Editing an antibody against the bacterial protein EII23_01380

The starting design is an antibody Fv, a pair of heavy and light variable domains, modelled against EII23_01380, a putative regulatory protein from bacteria.

Target sequence: MARERVINIGFGNFVLAGRIVGMVSSASLPMKRLREDARAAGRLIDATQGRKTRSILITDSNHVILSAIQPETLSQRFAQEESS

Starting design: VH: EVQLVQSGAEVKKPGSSVKVSCKASGGTFSDNSFSWVRQAPGQGLEWMGVIILFVDFTNYAQKFQGRVTITADESTSTAYMELSSLRSEDTAVYYCARRSVDEGMGLALAYWGQGTLVTVSS VL: NFMLTQPHSVSESPGKTVTISCTRSSGSIGRRYVQWYQQRPGSAPTTVIYDDSKRPSGVPDRFSGSIDSSSNSASLTISGLKTEDEADYYCQSYSLDKLSWVFGGGTKLTVL

The predicted pose of the binder on its target:
């Protein structure tokens, strides 16, 4: 089923489509505080390889995942039906 | 064990605002989210919005955009929902609800407050 | 956003089996997990099924959930019906592009 699809979020990192509850632009959030708070709580996953964070993915396990892929691109990937 | 206790019933006039509180006990307040769901008399459940505490992010159903404000106060472990420009069709029971992160129940709303009846009448 | 359509009411006798459907209007039902809630009169809802088919602790195994991709629907099945199962039942899914919980319209189950 589509919710069990893995979605590429850059640099060989993948997420399960059905476990993502939010996907927002980094421009919409106070990134410095967000990164610090999530790291302190042990819930930060940095998938950017040091590149500029473009997208923030939020999981149903309260993890914050940073991606260098543009939000529009990720949105299109999540919206597509994947052929197995 | 997570428990959600809401503020008491309110009677409001059209055009006014209401602010409902939801105090959480048990679990970690900032590690989760609060959703607000309402139910008009004899009607179904209607999701209004969410605050995701660990990223300080809010989102509202389109129907309520511009009228609803959801906030939280970590120091008191309390979430709030404020609905403005009240109309008679806003008469409903308002629930706060949270997910169970510890049990891994995905997006299921596992914990619900007792509900707050808001009556809007002239 | 998509809609979840449920029958308005269903009824069945004690000891029998009932199935409540939940049909998604657009996009695949399989895109997101489906939850089911039970609401007795005057009470807050409680979760009876999450992630399509899993039961929270304390929910009897006579409650089961399933997905049918061909009809684009989810189903809640309650076997061995008891009078205490008489309640309203809601399915729920999630819209990622609207960042929202989506509830079905609800089904009143009467146990006769």
């Amino acid at each position: 089923m589509a919710r069990e699809r893995v979605i590429n979020i850059g640099f060989g990192n993948f997420v399960l489509a059905g476990r993502i509850v939010g996907m927002v632009s980094s421009a919409s959030l106070p990134m410095k505080r967000l990164r610090e708070d999530a790291r302190a709580a042990g819930r930060l996953i940095d998938a950017t390889q040091g590149r500029k964070t473009r997208s923030i993915l939020i999981t149903d396990s309260n993890h914050v995942i940073l991606s260098a892929i543009q939000p529009e691109t990720l949105s299109q990937r999540f919206a597509q039906e994947e052929s197995s | 064990e997570v428990q959600l206790v809401q503020s008491g019933a309110e009677v409001k006039k059209p055009g006014s605002s209401v602010k409902v509180s939801c105090k959480a006990s048990g679990g970690t307040f900032s590690d989760n989210s609060f959703s607000w769901v309402r139910q008009a008399p004899g009607q179904g459940l209607e999701w209004m919005g969410v605050i995701i505490l660990f990223v300080d992010f809010t989102n509202y159903a389109q129907k309520f955009q511009g009228r609803v404000t959801i906030t939280a106060d970590e120091s008191t472990s309390t979430a709030y929902m404020e609905l403005s420009s009240l109309r008679s069709e806003d008469t409903a029971v308002y629930y706060c609800a949270r997910r169970s992160v510890d049990e891994g129940m995905g997006l299921a709303l596992a914990y619900w407050g007792q509900g707050t009846l808001v009556t809007v009448s002239s | 956003n998509f809609m979840l359509t449920q029958p308005h009411s269903v009824s069945e006798s004690p000891g029998k089996t009932v199935t409540i459907s939940c049909t998604r209007s657009s996009g695949s039902i399989g895109r997101r997990y489906v939850q089911w809630y039970q609401q007795r009169p005057g009470s807050a809802p409680t979760t009876v099924i999450y992630d399509d088919s899993k039961r929270p602790s304390g929910v009897p195994d006579r409650f089961s959930g399933s997905i049918d991709s061909s009809s684009n629907s989810a189903s809640l099945t309650i076997s061995g019906l008891k009078t205490e199962d008489e309640a309203d039942y809601y399915c729920q899914s999630y819209s990622l592009d609207k960042l929202s919980w989506v509830f079905g319209g609800g089904t009143k189950l009467t146990v006769l």

Residues are numbered sequentially along each chain, not by an antibody convention. Every structure and effect described here is a computed prediction, with nothing measured in a lab.

Heavy Phe54, Val55 and Phe57, in the CDR-H2 loop, cover a largely hydrophobic patch that includes target Val24, Leu34, Ile58 and Val64. CDR-H3 meets the target loop from Asp60 to Asn62. CDR-L1 lies along the target's N-terminus and its Ala17 to Ile20 stretch, CDR-L2 forms salt bridges with target Arg3 and Arg19, and CDR-L3 rests on target Ile20, Val21 and Phe78. Each round is compared with the baseline, the best design so far.

Round 1 makes the edit light Leu99→Met in CDR-L3, where the leucine only grazes target Val21, Gly22 and Met23. The modelled interface improves, and the edit joins the baseline. Methionine settles against target Gly22, perhaps because its flexible, unbranched side chain fits better over a strand position with no side chain.

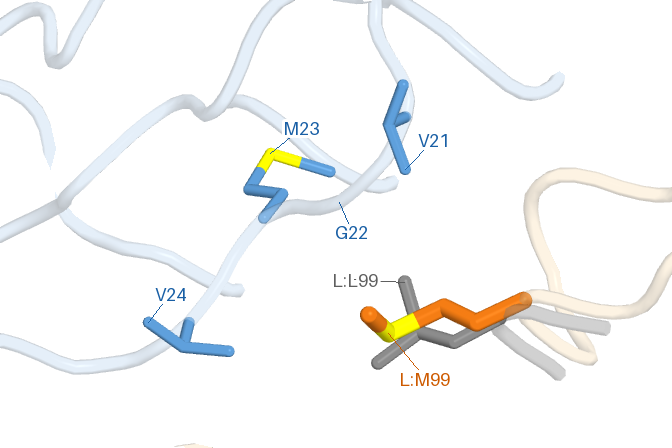
Light Leu99→Met, with the old side chain gray, the new one orange, and target Val21, Gly22, Met23 and Val24 blue. In every panel, a dashed line is a polar contact in that particular model; the discussion ignores those that don't recur across predictions.

Round 2 tries light Gly30→Trp in CDR-L1. The glycine shares a backbone hydrogen bond with target Arg3. Predicted affinity decreases, so glycine stays. Tryptophan leans on target Ala2, but the backbone bond is gone, as is the bond from light Arg32 to target Gly18. Its bulk probably disturbs how the loop sits.

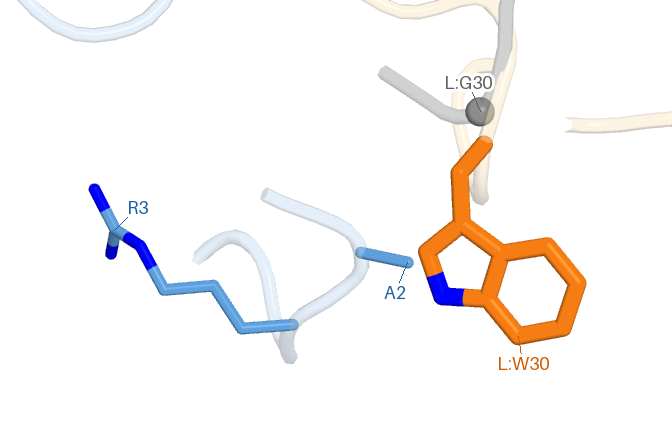
Light Gly30→Trp near target Ala2 and Arg3, with the old binder laid onto the new pose.

Round 3 pairs heavy Arg99→Asn with light Tyr33→Glu. The arginine, in CDR-H3, hydrogen-bonds to target Asn62 and the backbone of Asp60, while the tyrosine, in CDR-L1, lies against target Arg3, Gly18 and Arg19. The pair is predicted to be harmless but brings no gain and is not kept. Asparagine finds no lasting partner, glutamate sits near the like charge of target Asp60, and light Asp51 loses its salt bridge. The contacts do not explain why this costs so little.

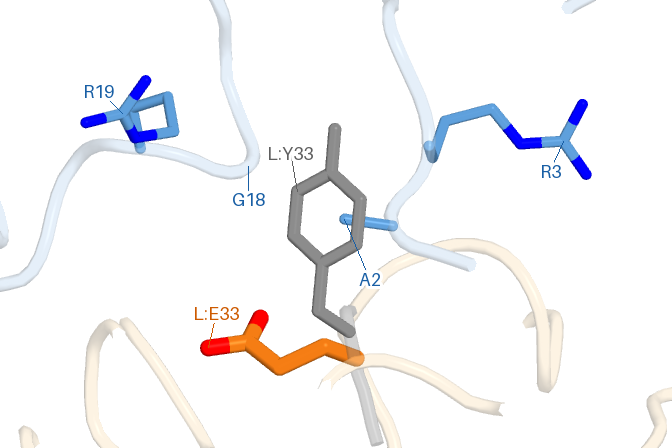
Light Tyr33→Glu beside target Ala2, Arg3, Gly18 and Arg19.

Round 4 combines light Arg32→Ile with the same light Tyr33→Glu. Next to the tyrosine's contacts, the arginine hydrogen-bonds to the backbone of target Ala17, Gly18 and Ile20. The modelled interface deteriorates sharply, and both edits are dropped. The antibody can no longer be placed reliably. Since the glutamate is tolerated in round 3, suspicion falls on losing the arginine, though this round does not isolate it.

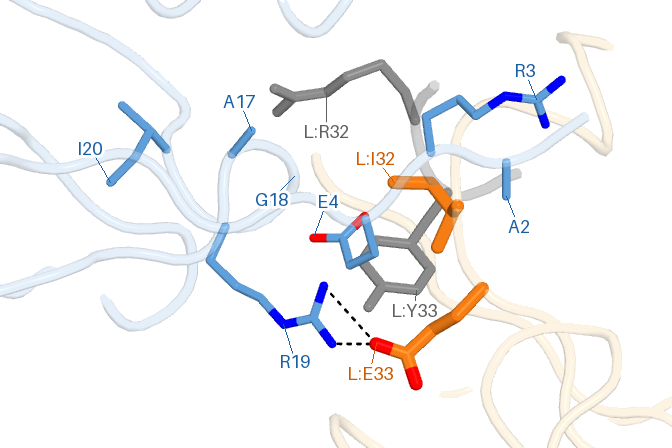
Light Arg32→Ile and Tyr33→Glu with target Ala2 to Glu4 and Ala17 to Ile20.

Round 5 makes heavy Phe54→Ser and heavy Val101→Glu. In the baseline, the phenylalanine covers target Ile58, Asn62 and Val64, and the valine also touches Asn62. Together the edits are predicted to be harmful and are set aside. Serine only brushes target Val64, and glutamate holds no steady contact. Lost hydrophobic packing is a likely cause, but either edit could contribute.

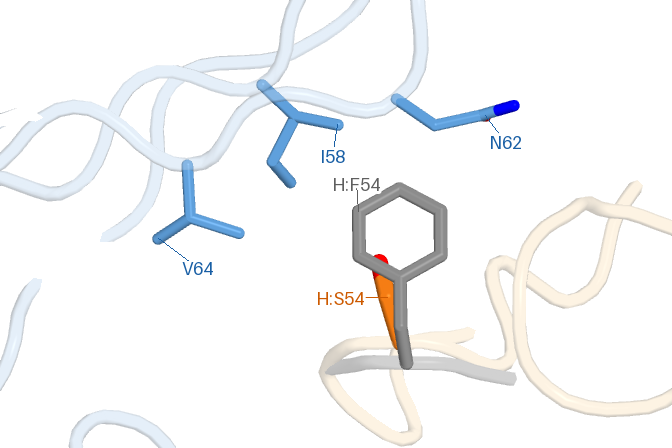
Heavy Phe54→Ser facing target Ile58, Asn62 and Val64.

Round 6 brings light Gly30→Lys and light Tyr94→Phe. The glycine bonds to the backbone of target Arg3, and the CDR-L3 tyrosine rests on target Val21 and hydrogen-bonds to its backbone. Predicted affinity decreases greatly, and the baseline stands. No dependable pose emerges. Phenylalanine lacks tyrosine's hydroxyl, and lysine adds bulk where tryptophan also fares poorly, so both may play a part.

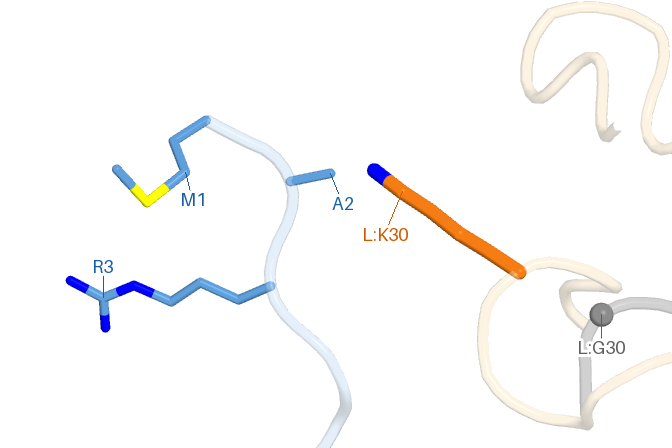
Light Gly30→Lys next to target Met1, Ala2 and Arg3.

Round 7 tests light Asp51→Glu in CDR-L2, at a salt bridge with target Arg19. Predicted affinity is essentially unchanged, and aspartate stays. The longer glutamate keeps the bridge, which probably explains the tolerance, although it also approaches the negative charge of target Asp60.

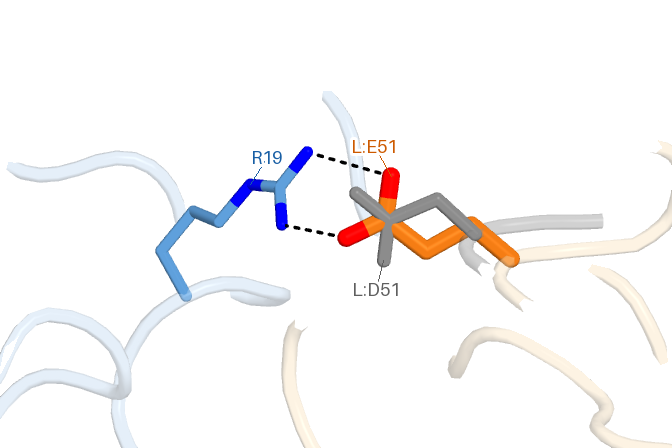
Light Asp51→Glu with target Arg19.

Round 8 reverses two charges with heavy Glu103→Lys and light Arg32→Glu. The CDR-H3 glutamate has no steady target contact, whereas the arginine bonds to the backbone of target Ala17, Gly18 and Ile20. The pair is predicted to be very harmful and is discarded. The lysine engages nothing, and light Glu32 merely skims target Arg3 and Gly18. Arginine can donate hydrogen bonds to backbone carbonyls and a carboxylate cannot, making the light edit the likelier cause.

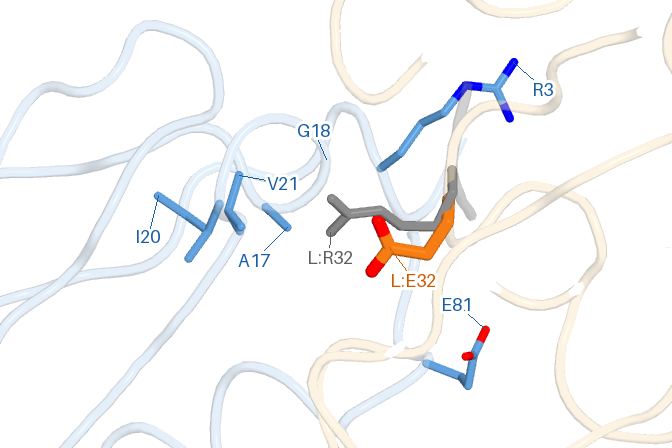
Light Arg32→Glu among target Arg3, Ala17, Gly18, Ile20, Val21 and Glu81.

Round 9 joins light Arg32→Leu to light Leu96→Gly. The arginine holds the same stretch of target backbone, and the CDR-L3 leucine nestles against target Ile20, Val21 and Phe78. The modelled interface deteriorates severely, so neither edit is kept. With the pose uncertain, one can only infer that removing a polar anchor and a hydrophobic contact together leaves too little to hold.

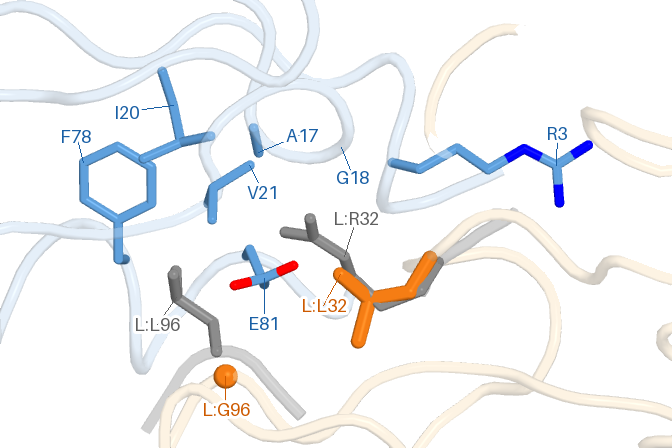
Light Arg32→Leu and Leu96→Gly, laid onto the earlier design's pose, near target Ala17, Gly18, Ile20, Val21 and Phe78.

Round 10 tries heavy Gly106→Glu and light Arg31→Trp. The CDR-H3 glycine lightly touches target Arg19 and Asp60, and the CDR-L1 arginine lies against target Glu81. There is a large decrease in predicted affinity, and the baseline holds. The variant has no trustworthy placement. An acid near target Asp60 or an oversized ring in CDR-L1 could be responsible.

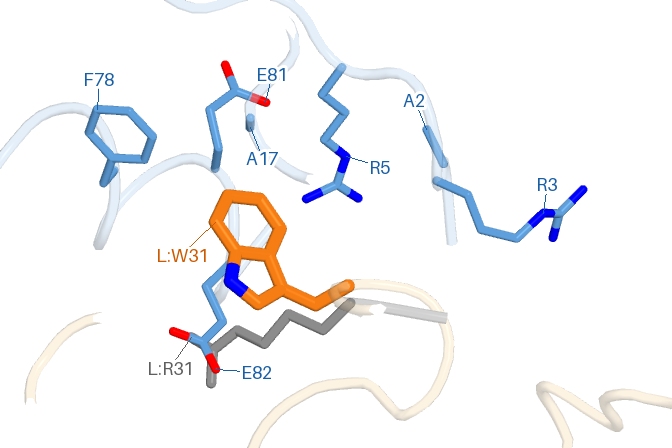
Light Arg31→Trp with target residues including Arg3, Arg5, Glu81 and Glu82.

Round 11 makes heavy Leu107→Gln and light Asp97→Ser. The CDR-H3 leucine sits against target Val21 and Asp60, while the CDR-L3 aspartate has no regular partner. The pair is predicted to be helpful, and both edits enter the baseline. Glutamine preserves the packing and adds hydrogen bonds to target Asp60 and the backbone of Gly18. Serine just reaches target Glu82, and light Leu96 gains contact with target Gly22. An amide plausibly suits this partly polar site better than leucine, though the credit cannot be divided between the edits.

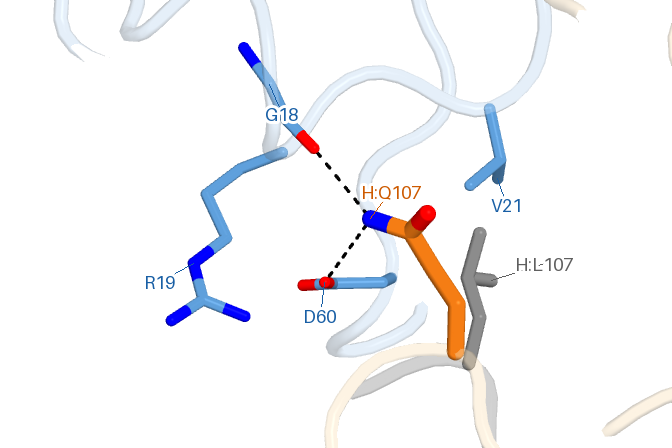
Heavy Leu107→Gln with target Gly18, Arg19, Val21 and Asp60.

Round 12 tests light Arg32→Leu alone. The arginine now bonds to the backbone of target Ala17 and Ile20 and rests on Gly18. Predicted affinity decreases steeply, and arginine is retained. Leucine makes only a main-chain hydrogen bond to target Arg3. The bonds from heavy Gln107 to target Asp60 and from light Gly30 to target Arg3 also disappear, and a few new contacts elsewhere do not compensate. This isolates light position 32, which seems to need a long hydrogen-bond donor.

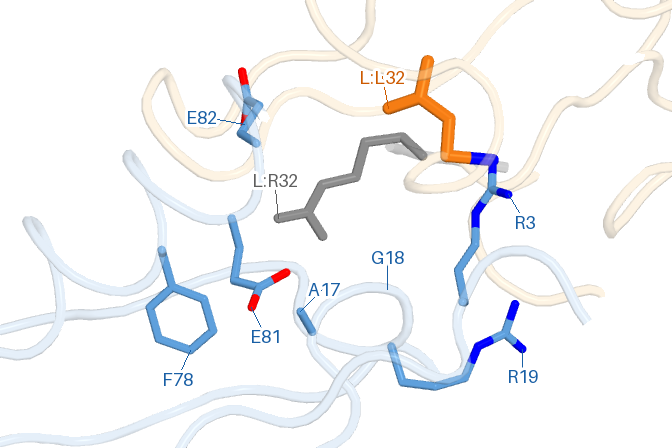
Light Arg32→Leu with target residues including Arg3, Ala17, Gly18 and Arg19.

Round 13 turns to light Arg31→Tyr. In this baseline, the arginine lies along target Glu81, Glu82 and Ser83 and bonds to the backbone of both glutamates. The modelled interface is about as good as before, and the edit is not adopted. Tyrosine rests on target Ala2 and Glu81 without those bonds, suggesting that they are dispensable.

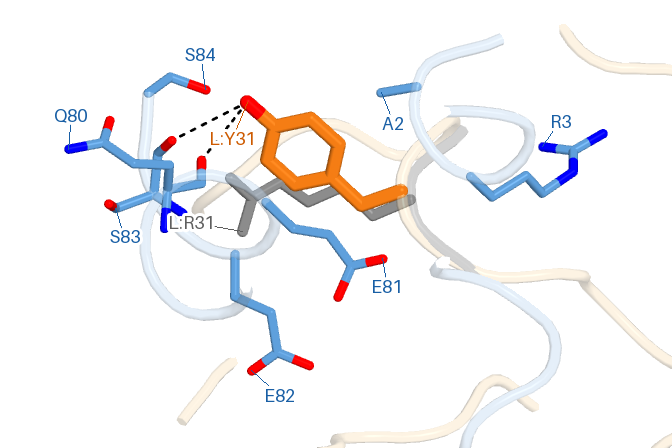
Light Arg31→Tyr beside target Ala2, Arg3 and Gln80 to Ser84.

Round 14 makes light Ser95→Asp at a CDR-L3 position with no steady target contact. The edit is predicted to be harmless, with no gain to carry forward. Aspartate also stays unengaged, which probably explains the indifference, although light Gly30 picks up a backbone bond with target Ala2.

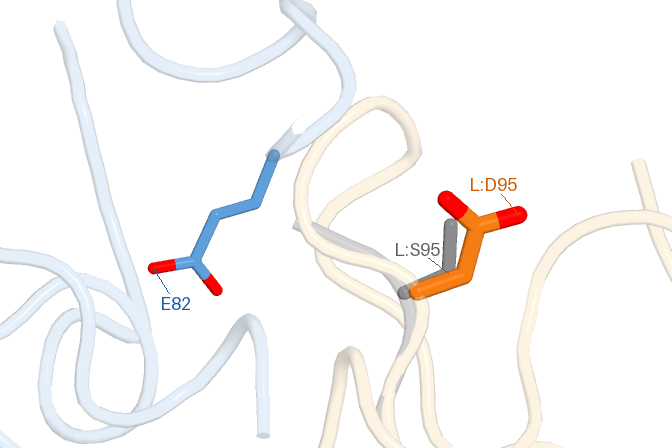
Light Ser95→Asp with target Glu82.

Round 15 pairs heavy Phe57→Ile with light Arg32→Gln. The phenylalanine touches target Val24, and the arginine bonds to the backbone of target Ala17 and Ile20. The modelled interface deteriorates, leaving the baseline as it is. Isoleucine keeps target Val24 and adds Leu29, but glutamine only grazes target Arg3, Ala17 and Gly18, and heavy Gln107 loses its bond to target Asp60. Glutamine, shorter and uncharged, appears an incomplete substitute for arginine, though the heavy edit's share is unknown.

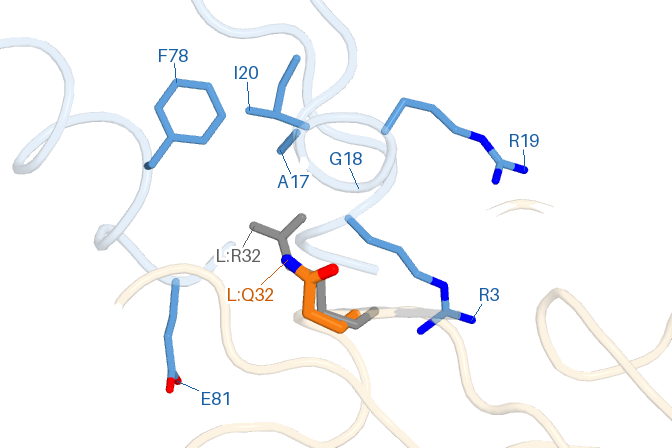
Light Arg32→Gln near target Arg3, Ala17 to Ile20, Phe78 and Glu81.

Round 16 tries light Arg31→Lys, again replacing the residue that runs along target Glu81 to Ser83. Predicted affinity holds about level, and arginine stays. Lysine contacts both target glutamates and forms a salt bridge with Glu82, which may offset the lost backbone bonds.

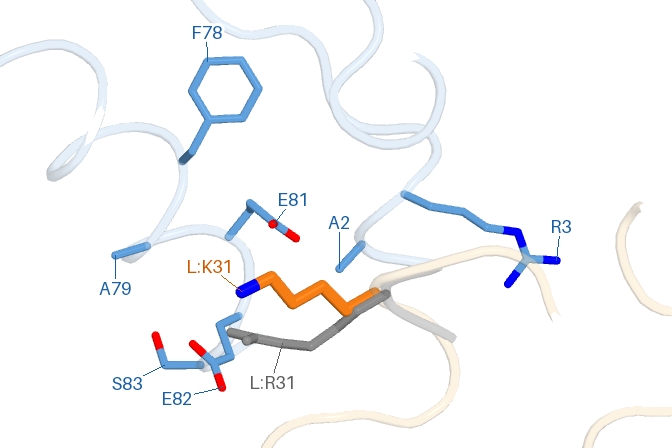
Light Arg31→Lys with target residues including Glu81, Glu82 and Ser83.

Round 17 makes light Ser28→Asn in CDR-L1, where the serine has no lasting contact with the target. Predicted affinity increases, and this variant becomes the baseline. Asparagine shares a backbone hydrogen bond with target Glu82 and also bonds to the backbone of Ser84. The surrounding contacts shift: light Arg24 forms a salt bridge with target Glu82, light Gly30 releases target Arg3, and light Arg32 leaves target Ala17 and pairs with Glu81 and Glu82. The gain may come from the whole loop engaging the target's acidic C-terminus.

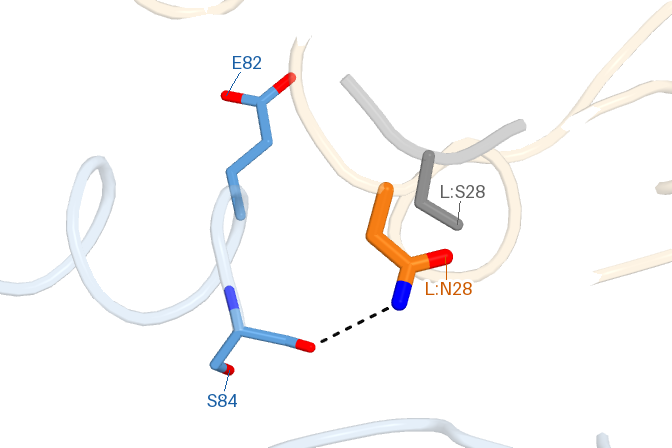
Light Ser28→Asn with target Glu82 and Ser84.

Round 18 combines heavy Asp56→Gly with light Arg32→Ile. The CDR-H2 aspartate has no steady partner, while the arginine now forms salt bridges with target Glu81 and Glu82. The pair is predicted to be strongly harmful and is not kept. Glycine makes no steady contact, isoleucine only brushes target Arg3, and heavy Gln107 loses hold of target Asp60. Removing the arginine is again the likeliest cause.

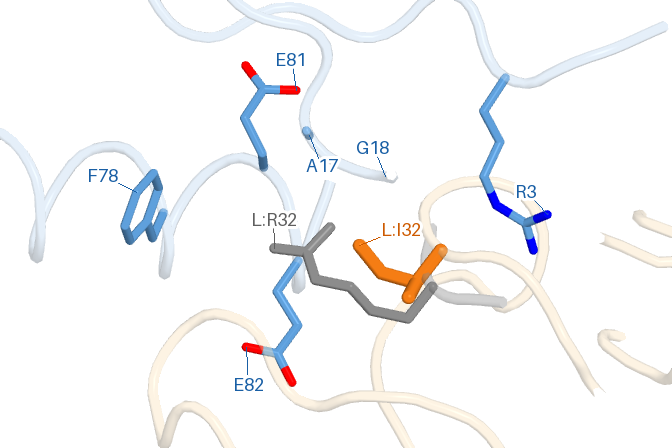
Light Arg32→Ile among target Arg3, Ala17, Gly18, Phe78, Glu81 and Glu82.

The best design overall is the one from round 17, carrying heavy Leu107→Gln and light Ser28→Asn, Asp97→Ser and Leu99→Met. Its modelled interface is confidently placed and much improved over the start.

Final design: VH: EVQLVQSGAEVKKPGSSVKVSCKASGGTFSDNSFSWVRQAPGQGLEWMGVIILFVDFTNYAQKFQGRVTITADESTSTAYMELSSLRSEDTAVYYCARRSVDEGMGQALAYWGQGTLVTVSS VL: NFMLTQPHSVSESPGKTVTISCTRSSGNIGRRYVQWYQQRPGSAPTTVIYDDSKRPSGVPDRFSGSIDSSSNSASLTISGLKTEDEADYYCQSYSLSKMSWVFGGGTKLTVL

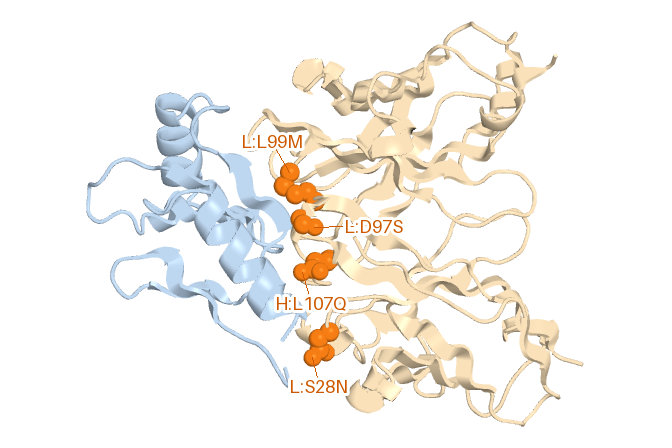
The whole final complex, with the target pale blue, the binder pale orange, and side chains that differ from the start as orange spheres.

Against this target, the predictions most clearly favor arginine at light 32, which can bond to the target backbone around Ala17 to Ile20 or pair with Glu81 and Glu82. Every variant with a hydrophobic, acidic or amide replacement fares worse, though only leucine is tested alone. The predictions also favor asparagine at light 28 for the target's C-terminus and methionine at light 99 over target Gly22. Glutamine at heavy 107, beside target Asp60, is favored in company with serine at light 97.

Paired edits suggest keeping hydrophobic bulk at heavy Phe54 and light Leu96, keeping the hydroxyl of light Tyr94, and avoiding acids at heavy 101 and 106, near the target's Asp60 loop. Large side chains at light Gly30 are also disfavored. There is more freedom at light 31, which accepts lysine or tyrosine, at light 51, which accepts either acid, and at light 95, which accepts aspartate. Overall, the predictions favor a binder that covers the target's hydrophobic strands with nonpolar side chains and offers hydrogen-bond donors and positive charge to its exposed backbone and acidic tail.